# Editing a nanobody against a DUF3795 protein

The surface this nanobody covers belongs to a DUF3795 domain-containing protein from Actinomycetota. Its helices display aromatic rings among charged side chains, next to a loop rich in alanine and glycine.

Target sequence: MNEGSQKDFTAYCGLCCQDCIPSKKRLFELIRELSFLASELHLDSYAELKTPNNPIFANYAIFESMLSELAWLECAAPCRLGGGKTECGIRDCAIARGYEGCWECAEMKECKRLMPLRAFHGRTIDENLDAIKECGIDDWSPKKGNHYPWS

Starting nanobody: QVKLEESGGGLVQAGGSLRLSCAASERSAVLANMAWFRQAPGAEREFVAVISRNGRSTYYADSVKGRFTISRDNAKVTVYLQMNNLKREDTAVYFCAVTILSDLTDDPEDYAYWGQGTQVTVSS

This is the structural model for those sequences.
Amino acid sequence: MNEGSQKDFTAYCGLCCQDCIPSKKRLFELIRELSFLASELHLDSYAELKTPNNPIFANYAIFESMLSELAWLECAAPCRLGGGKTECGIRDCAIARGYEGCWECAEMKECKRLMPLRAFHGRTIDENLDAIKECGIDDWSPKKGNHYPWS
Amino acid sequence: QVKLEESGGGLVQAGGSLRLSCAASERSAVLANMAWFRQAPGAEREFVAVISRNGRSTYYADSVKGRFTISRDNAKVTVYLQMNNLKREDTAVYFCAVTILSDLTDDPEDYAYWGQGTQVTVSS
């Protein structure tokens, strides 16, 4: 990993793009390729033909909608590089206060803006923020596979 | 079959404006980055502009920056190119293209689907 690339891929909230599902470009390129091929082959019509013998194919519209919803989760760039959510109160707060990230904030541990992320990611938020504060933004690294509660 | 249909081309005087449209036949195109390229007679296809699927990011060729604006309307599955202050060197066939790649790219080889093109002719 190149020096400086860790900071680029570290969000203001302490989340890290390396293990972030929305940052996995390969996943989303595959979804788009599948969606285009499925459309070209008229898989919706094919699914109708298969339904009498296998009723799961009656759900093709739901499958298609799931692919679309998954595709829209993609984060094409790190939030420090102009990507991430269009509106992010956490990022905006850190920027307005002149912080490089929430690890510089005295209110970090009790911050209500971080609460939804703590619910979603478990201990990862506070563990990352503590590690960044201890090691510095350029020298820290995330614990591998610790981005989500199931890891 | 993904089909891209360009429209809005025509003859215009130098200094004038045109707005190109490109409608996609498949709604799946809203999931993807889209671009405009152009090709003058006897020349290679040249990148003009690209826009991200959500419309938040754009990149322009230096030759058109400040004069051209790419935009999209995902409800209509359509991408647009507003061309202002047109010059004789803007005369070309303009093509709409779609890529499955996550990155914005100016390389025509990264684009899998192309329209048939619309002629833009700028007279002095």

All structures and binding effects here are computed rather than measured. Numbering runs sequentially along each chain, without an antibody scheme. Every edit is to the nanobody, whose binding loops are CDR1, CDR2 and CDR3, and each variant is built on the baseline, the best design so far.

## V30F and Y113A

In predicted binding, this pair is a step backward from the baseline. In CDR1, F30 settles against target R32, S35 and F36, while shortening Y113 in CDR3 removes its contact with target F36. The nanobody shifts, and its E26 loses a hydrogen bond to target S39. The new ring apparently cannot make up for these losses.

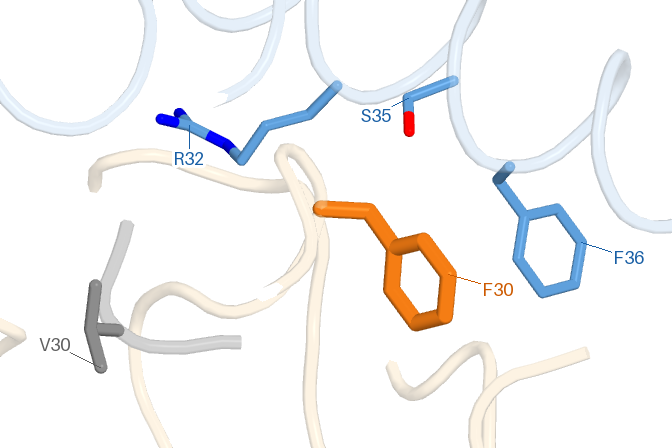
V30F by target R32, S35 and F36, with the old binder overlaid on the new pose (old side chain gray, new orange, target blue). In every panel, a dashed line is a polar contact in that particular model; the text counts only contacts that most of the models share.

## E26Q, L31R and L101R

These edits sharply lower predicted affinity, leaving no reliable placement for the nanobody. In the baseline, CDR1's E26 bonds to target S39, and L31 lies among target R32, S68, A71 and W72. Since L101 in CDR3 also grazes target R32, either new arginine could meet a repelling charge.

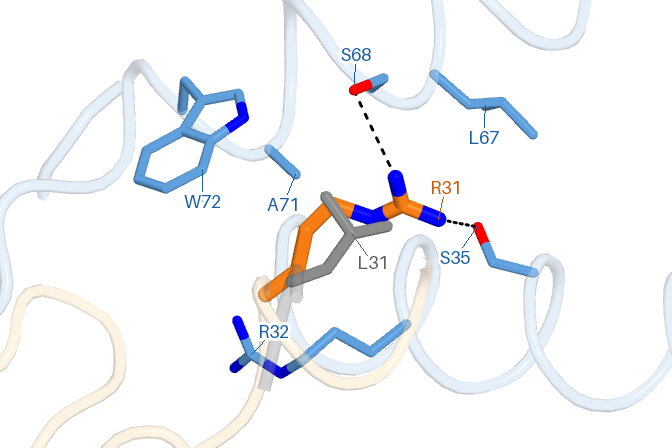
L31R amid target R32, S68, A71 and W72.

## S28T and R53W

The computed verdict is an improved binder. In CDR1, T28 keeps serine's contact with target F36. In CDR2, R53 had a salt bridge to target E74 and bonds to the target backbone, but sat near the positive target R32. W53 instead rests on target W72, E74 and A76. Broad packing without repulsion may be the better trade, though neither edit is tested alone. Both join the baseline.

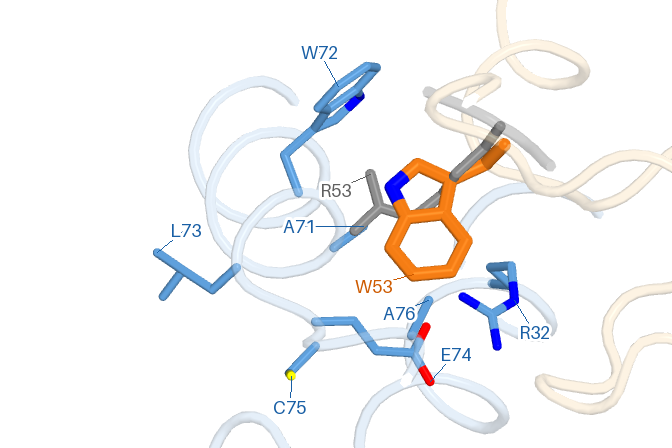
R53W beside target R32, W72, E74 and A76.

## L101I, S102Y and Y113R

Modelling these CDR3 edits gives severely impaired binding, with no trustworthy complex. Baseline S102 hydrogen-bonds to target R32 and E74, in a polar niche that tyrosine may overfill. Y113R also replaces a ring lying against target F36, while L101 has little contact to lose.

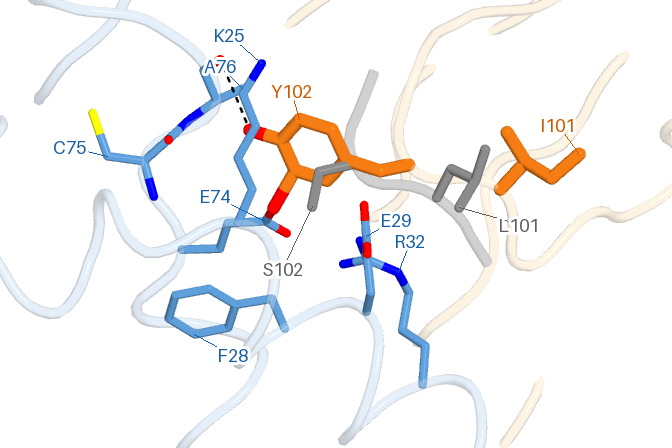
S102Y and L101I near target K25, E29, R32 and E74.

## A32L and W53R

With these edits, predicted binding appears greatly diminished, and the docking becomes uncertain. W53R removes the tryptophan that lay on target W72. Yet the starting design docks with arginine there, so suspicion also falls on CDR1, where leucine may not fit the space A32 occupies against target F36.

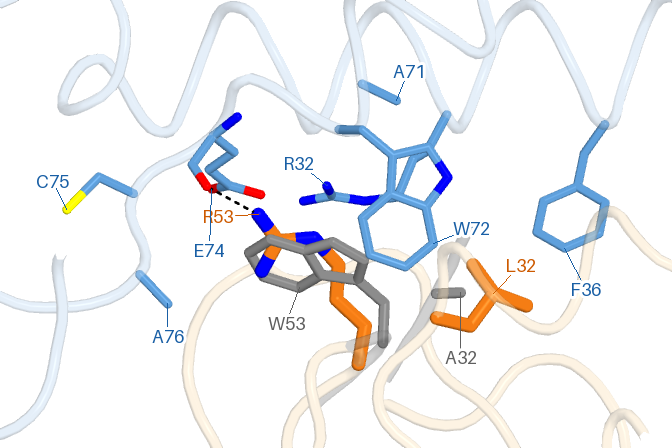
W53R and A32L with target R32, F36, W72 and E74.

## T28W, L31T and I100N

This variant's modelled binding is weaker than the baseline's. W28 reaches target S35 as well as F36, but T31 exchanges target R32 and S68 for A71. In CDR3, N100 keeps the backbone bond to target R32 while losing isoleucine's packing against target E33 and F36. Replacing hydrophobic side chains with polar ones plausibly costs more than the tryptophan adds.

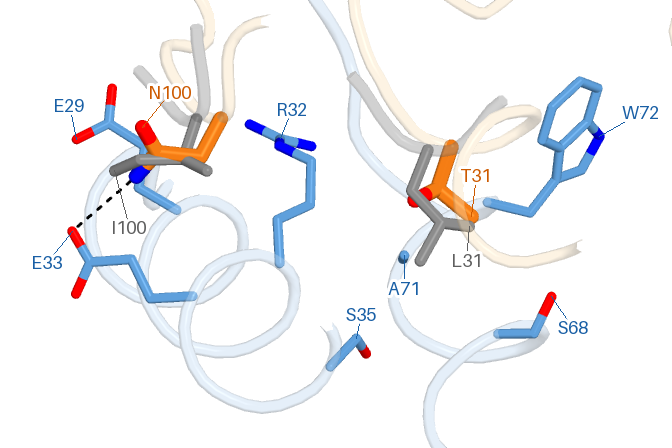
I100N and L31T near target R32, E33, S68 and A71.

## L101I, S102I and D103Y

For predicted binding, this CDR3 trio is a long step backward, and no dependable binding mode emerges. Isoleucine lacks the hydroxyl that S102 offers target R32 and E74, and tyrosine cannot reproduce D103's salt bridge to target K25. This charged patch probably needs its polar partners.

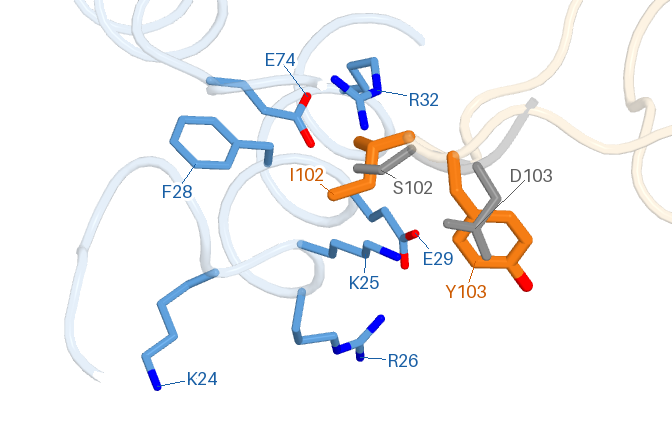
S102I and D103Y by target K25, E29, R32 and E74, with the variant overlaid on the earlier design's pose.

## T28Y and I100L

These edits keep expected affinity about level, so the baseline stays. Y28 touches target F36 and S39. L100 preserves both the backbone bond to target R32 and the packing against target E33 and F36, suggesting that a similar hydrophobic side chain can do isoleucine's job.

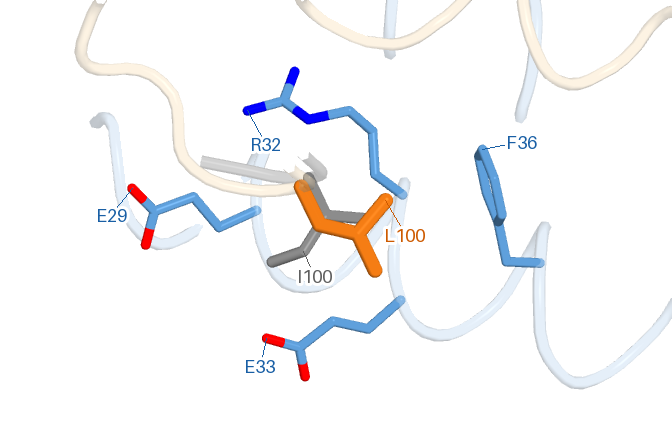
I100L beside target R32, E33 and F36.

## V30R, N33P and S57P

The predicted verdict here is a better binder. In CDR2, S57 had no lasting contact, whereas P57 nestles against target A76, A77 and G82. Proline's compact ring may suit these small residues and stiffen its own loop. W53 also gains a bond to the backbone of target E74. In CDR1, R30 and P33 only skim the target, though they could help indirectly. All three edits carry forward.

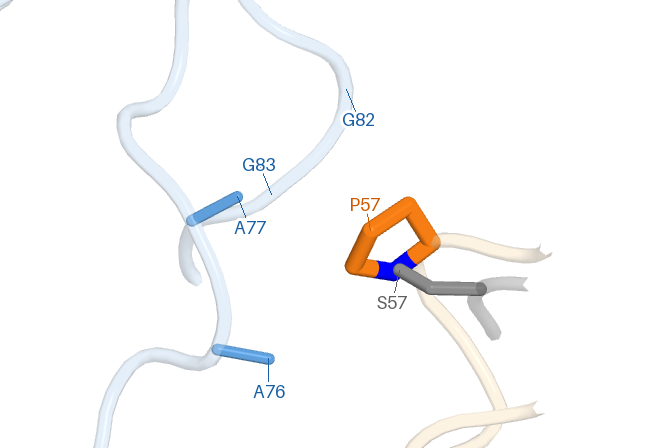
S57P alongside target A76, A77 and G82.

## E26N, P33E and V98E

The model returns badly impaired binding and cannot place this variant with confidence. N26 may be too short for glutamate's bond to target S39. V98E puts a charge where CDR3 meets the ring of target F36, a likely penalty, and P33E removes a proline that may shape CDR1.

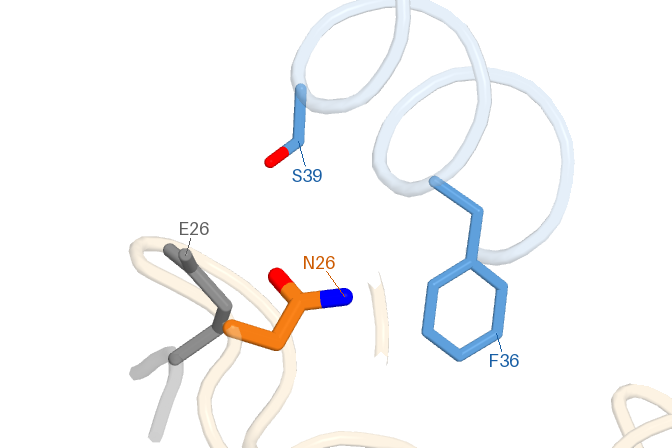
E26N near target F36 and S39.

## T28S and P57S

With both serines restored, computed binding appears diminished. S28 still touches target S35 and F36, but S57 gives up proline's fit against target A76, A77 and G82. Neighboring R56 moves its hydrogen bonds from target G82 and G83 to G84 and T86. The contacts make CDR2 the likelier source of the loss.

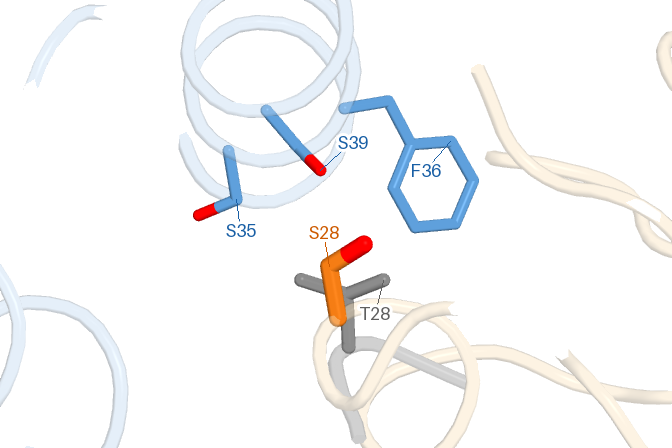
T28S beside target S35, F36 and S39.

## S52I and R56N

This CDR2 variant is predicted to bind far more weakly than the baseline. R56 reaches the backbone of target G82 and G83, while the shorter N56 holds no stable contact. Position 52 merely brushes target A76 either way. Arginine's hydrogen bonds seem valuable despite the like charge of target R91 nearby.

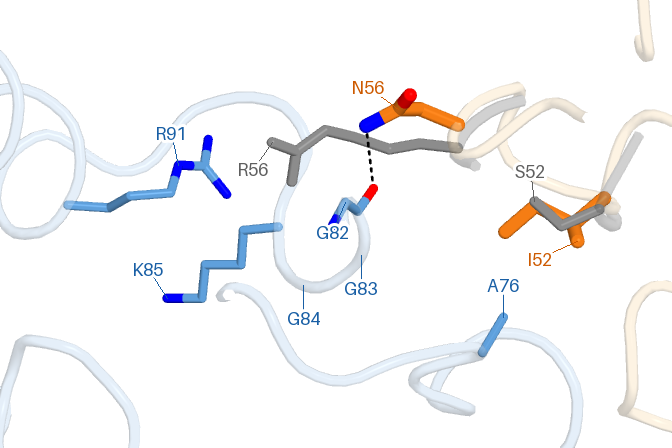
R56N and S52I with target A76, G82, G83 and R91.

## E26S, A29W and R56Q

In modelled binding, these edits are a major setback. Q56 loses the bonds to target G82 and G83, and S26 loses the one to target S39. New packing between W29 in CDR1 and target F36 does not rescue the variant, nor does a bond from Y113 to target E40.

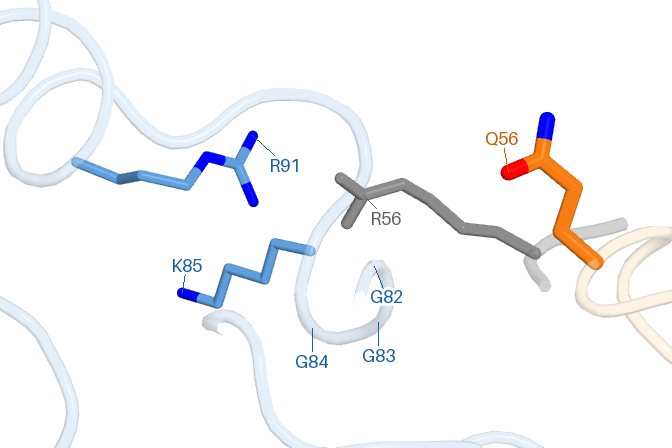
R56Q near target G82, G83 and R91.

## R56Y, Y59F and D103E

This set lowers predicted affinity. Y56 contacts target G82 and bonds to the backbone of target L81, perhaps partly replacing arginine's hold on the loop. In CDR2, F59 loses what was only a glancing contact. E103 keeps the salt bridge to target K25 but approaches the negative target E3.

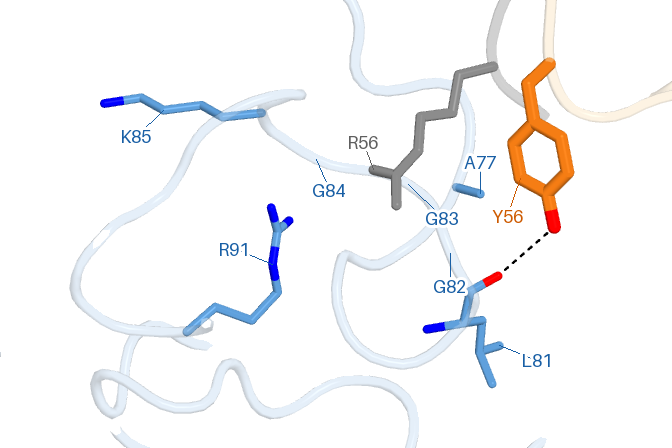
R56Y beside target L81, G82 and G83.

## A29V and S102E

The computed verdict is a heavily impaired binder. Position 29 remains at the fringe of target F36. E102, however, loses serine's hydrogen bonds to target E29, R32 and E74 and brings a negative charge close to that same E29, which is the likelier explanation.

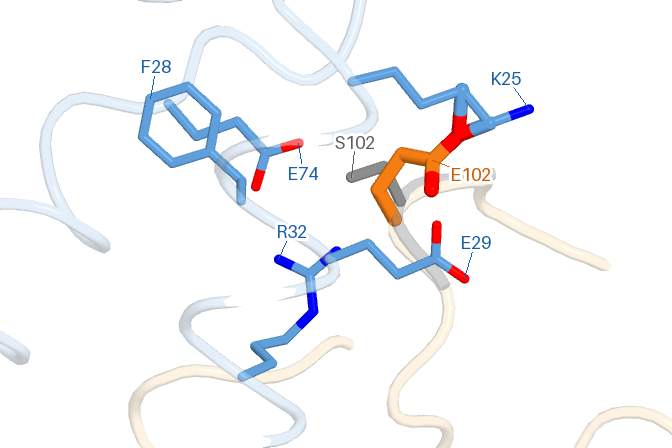
S102E among target K25, E29, R32 and E74.

## T28S, P57S and S102P

The prediction is drastically impaired binding, with no credible docked structure. T28S and P57S did less harm without S102P, which implicates the proline in the further drop. It has neither serine's hydroxyl nor a backbone NH, so it probably breaks the network with target E29, R32 and E74.

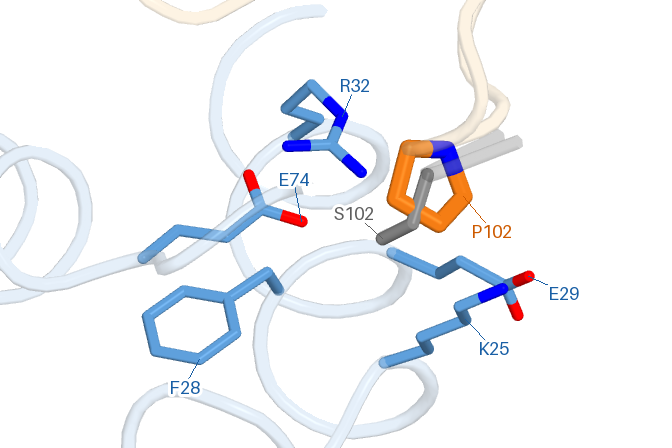
S102P among target K25, E29, R32 and E74.

## The resulting design: S28T, V30R, N33P, R53W and S57P

The best design overall is predicted to bind far better than the start, with moderate confidence in its modelled interface.

Final nanobody: QVKLEESGGGLVQAGGSLRLSCAASERTARLAPMAWFRQAPGAEREFVAVISWNGRPTYYADSVKGRFTISRDNAKVTVYLQMNNLKREDTAVYFCAVTILSDLTDDPEDYAYWGQGTQVTVSS

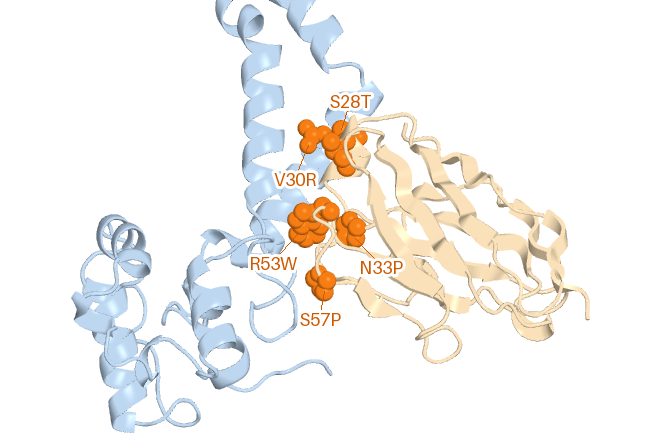
The final complex, with the target pale blue, the binder pale orange and side chains that differ from the start as orange spheres.

## What this target wants

In CDR2, the predictions favor tryptophan at 53 against target W72, arginine at 56 reaching the target's glycine backbone, and proline at 57 beside target A76 and A77. In CDR3, they favor a small hydrogen-bonding serine at 102 and an acid at 103 facing target K25.

Around target F36, they favor nonpolar packing: alanine at 32, valine at 98, isoleucine or leucine at 100, and tyrosine's ring at 113. Nearby, glutamate at 26 reaches target S39.

Because the edits came in groups, these single-position preferences are inferences. On that basis, the predictions argue against bulk, negative charge or proline at 102, shorter amides at 56, new positive charges near target R32, and stripping the hydrophobic cover from target F36.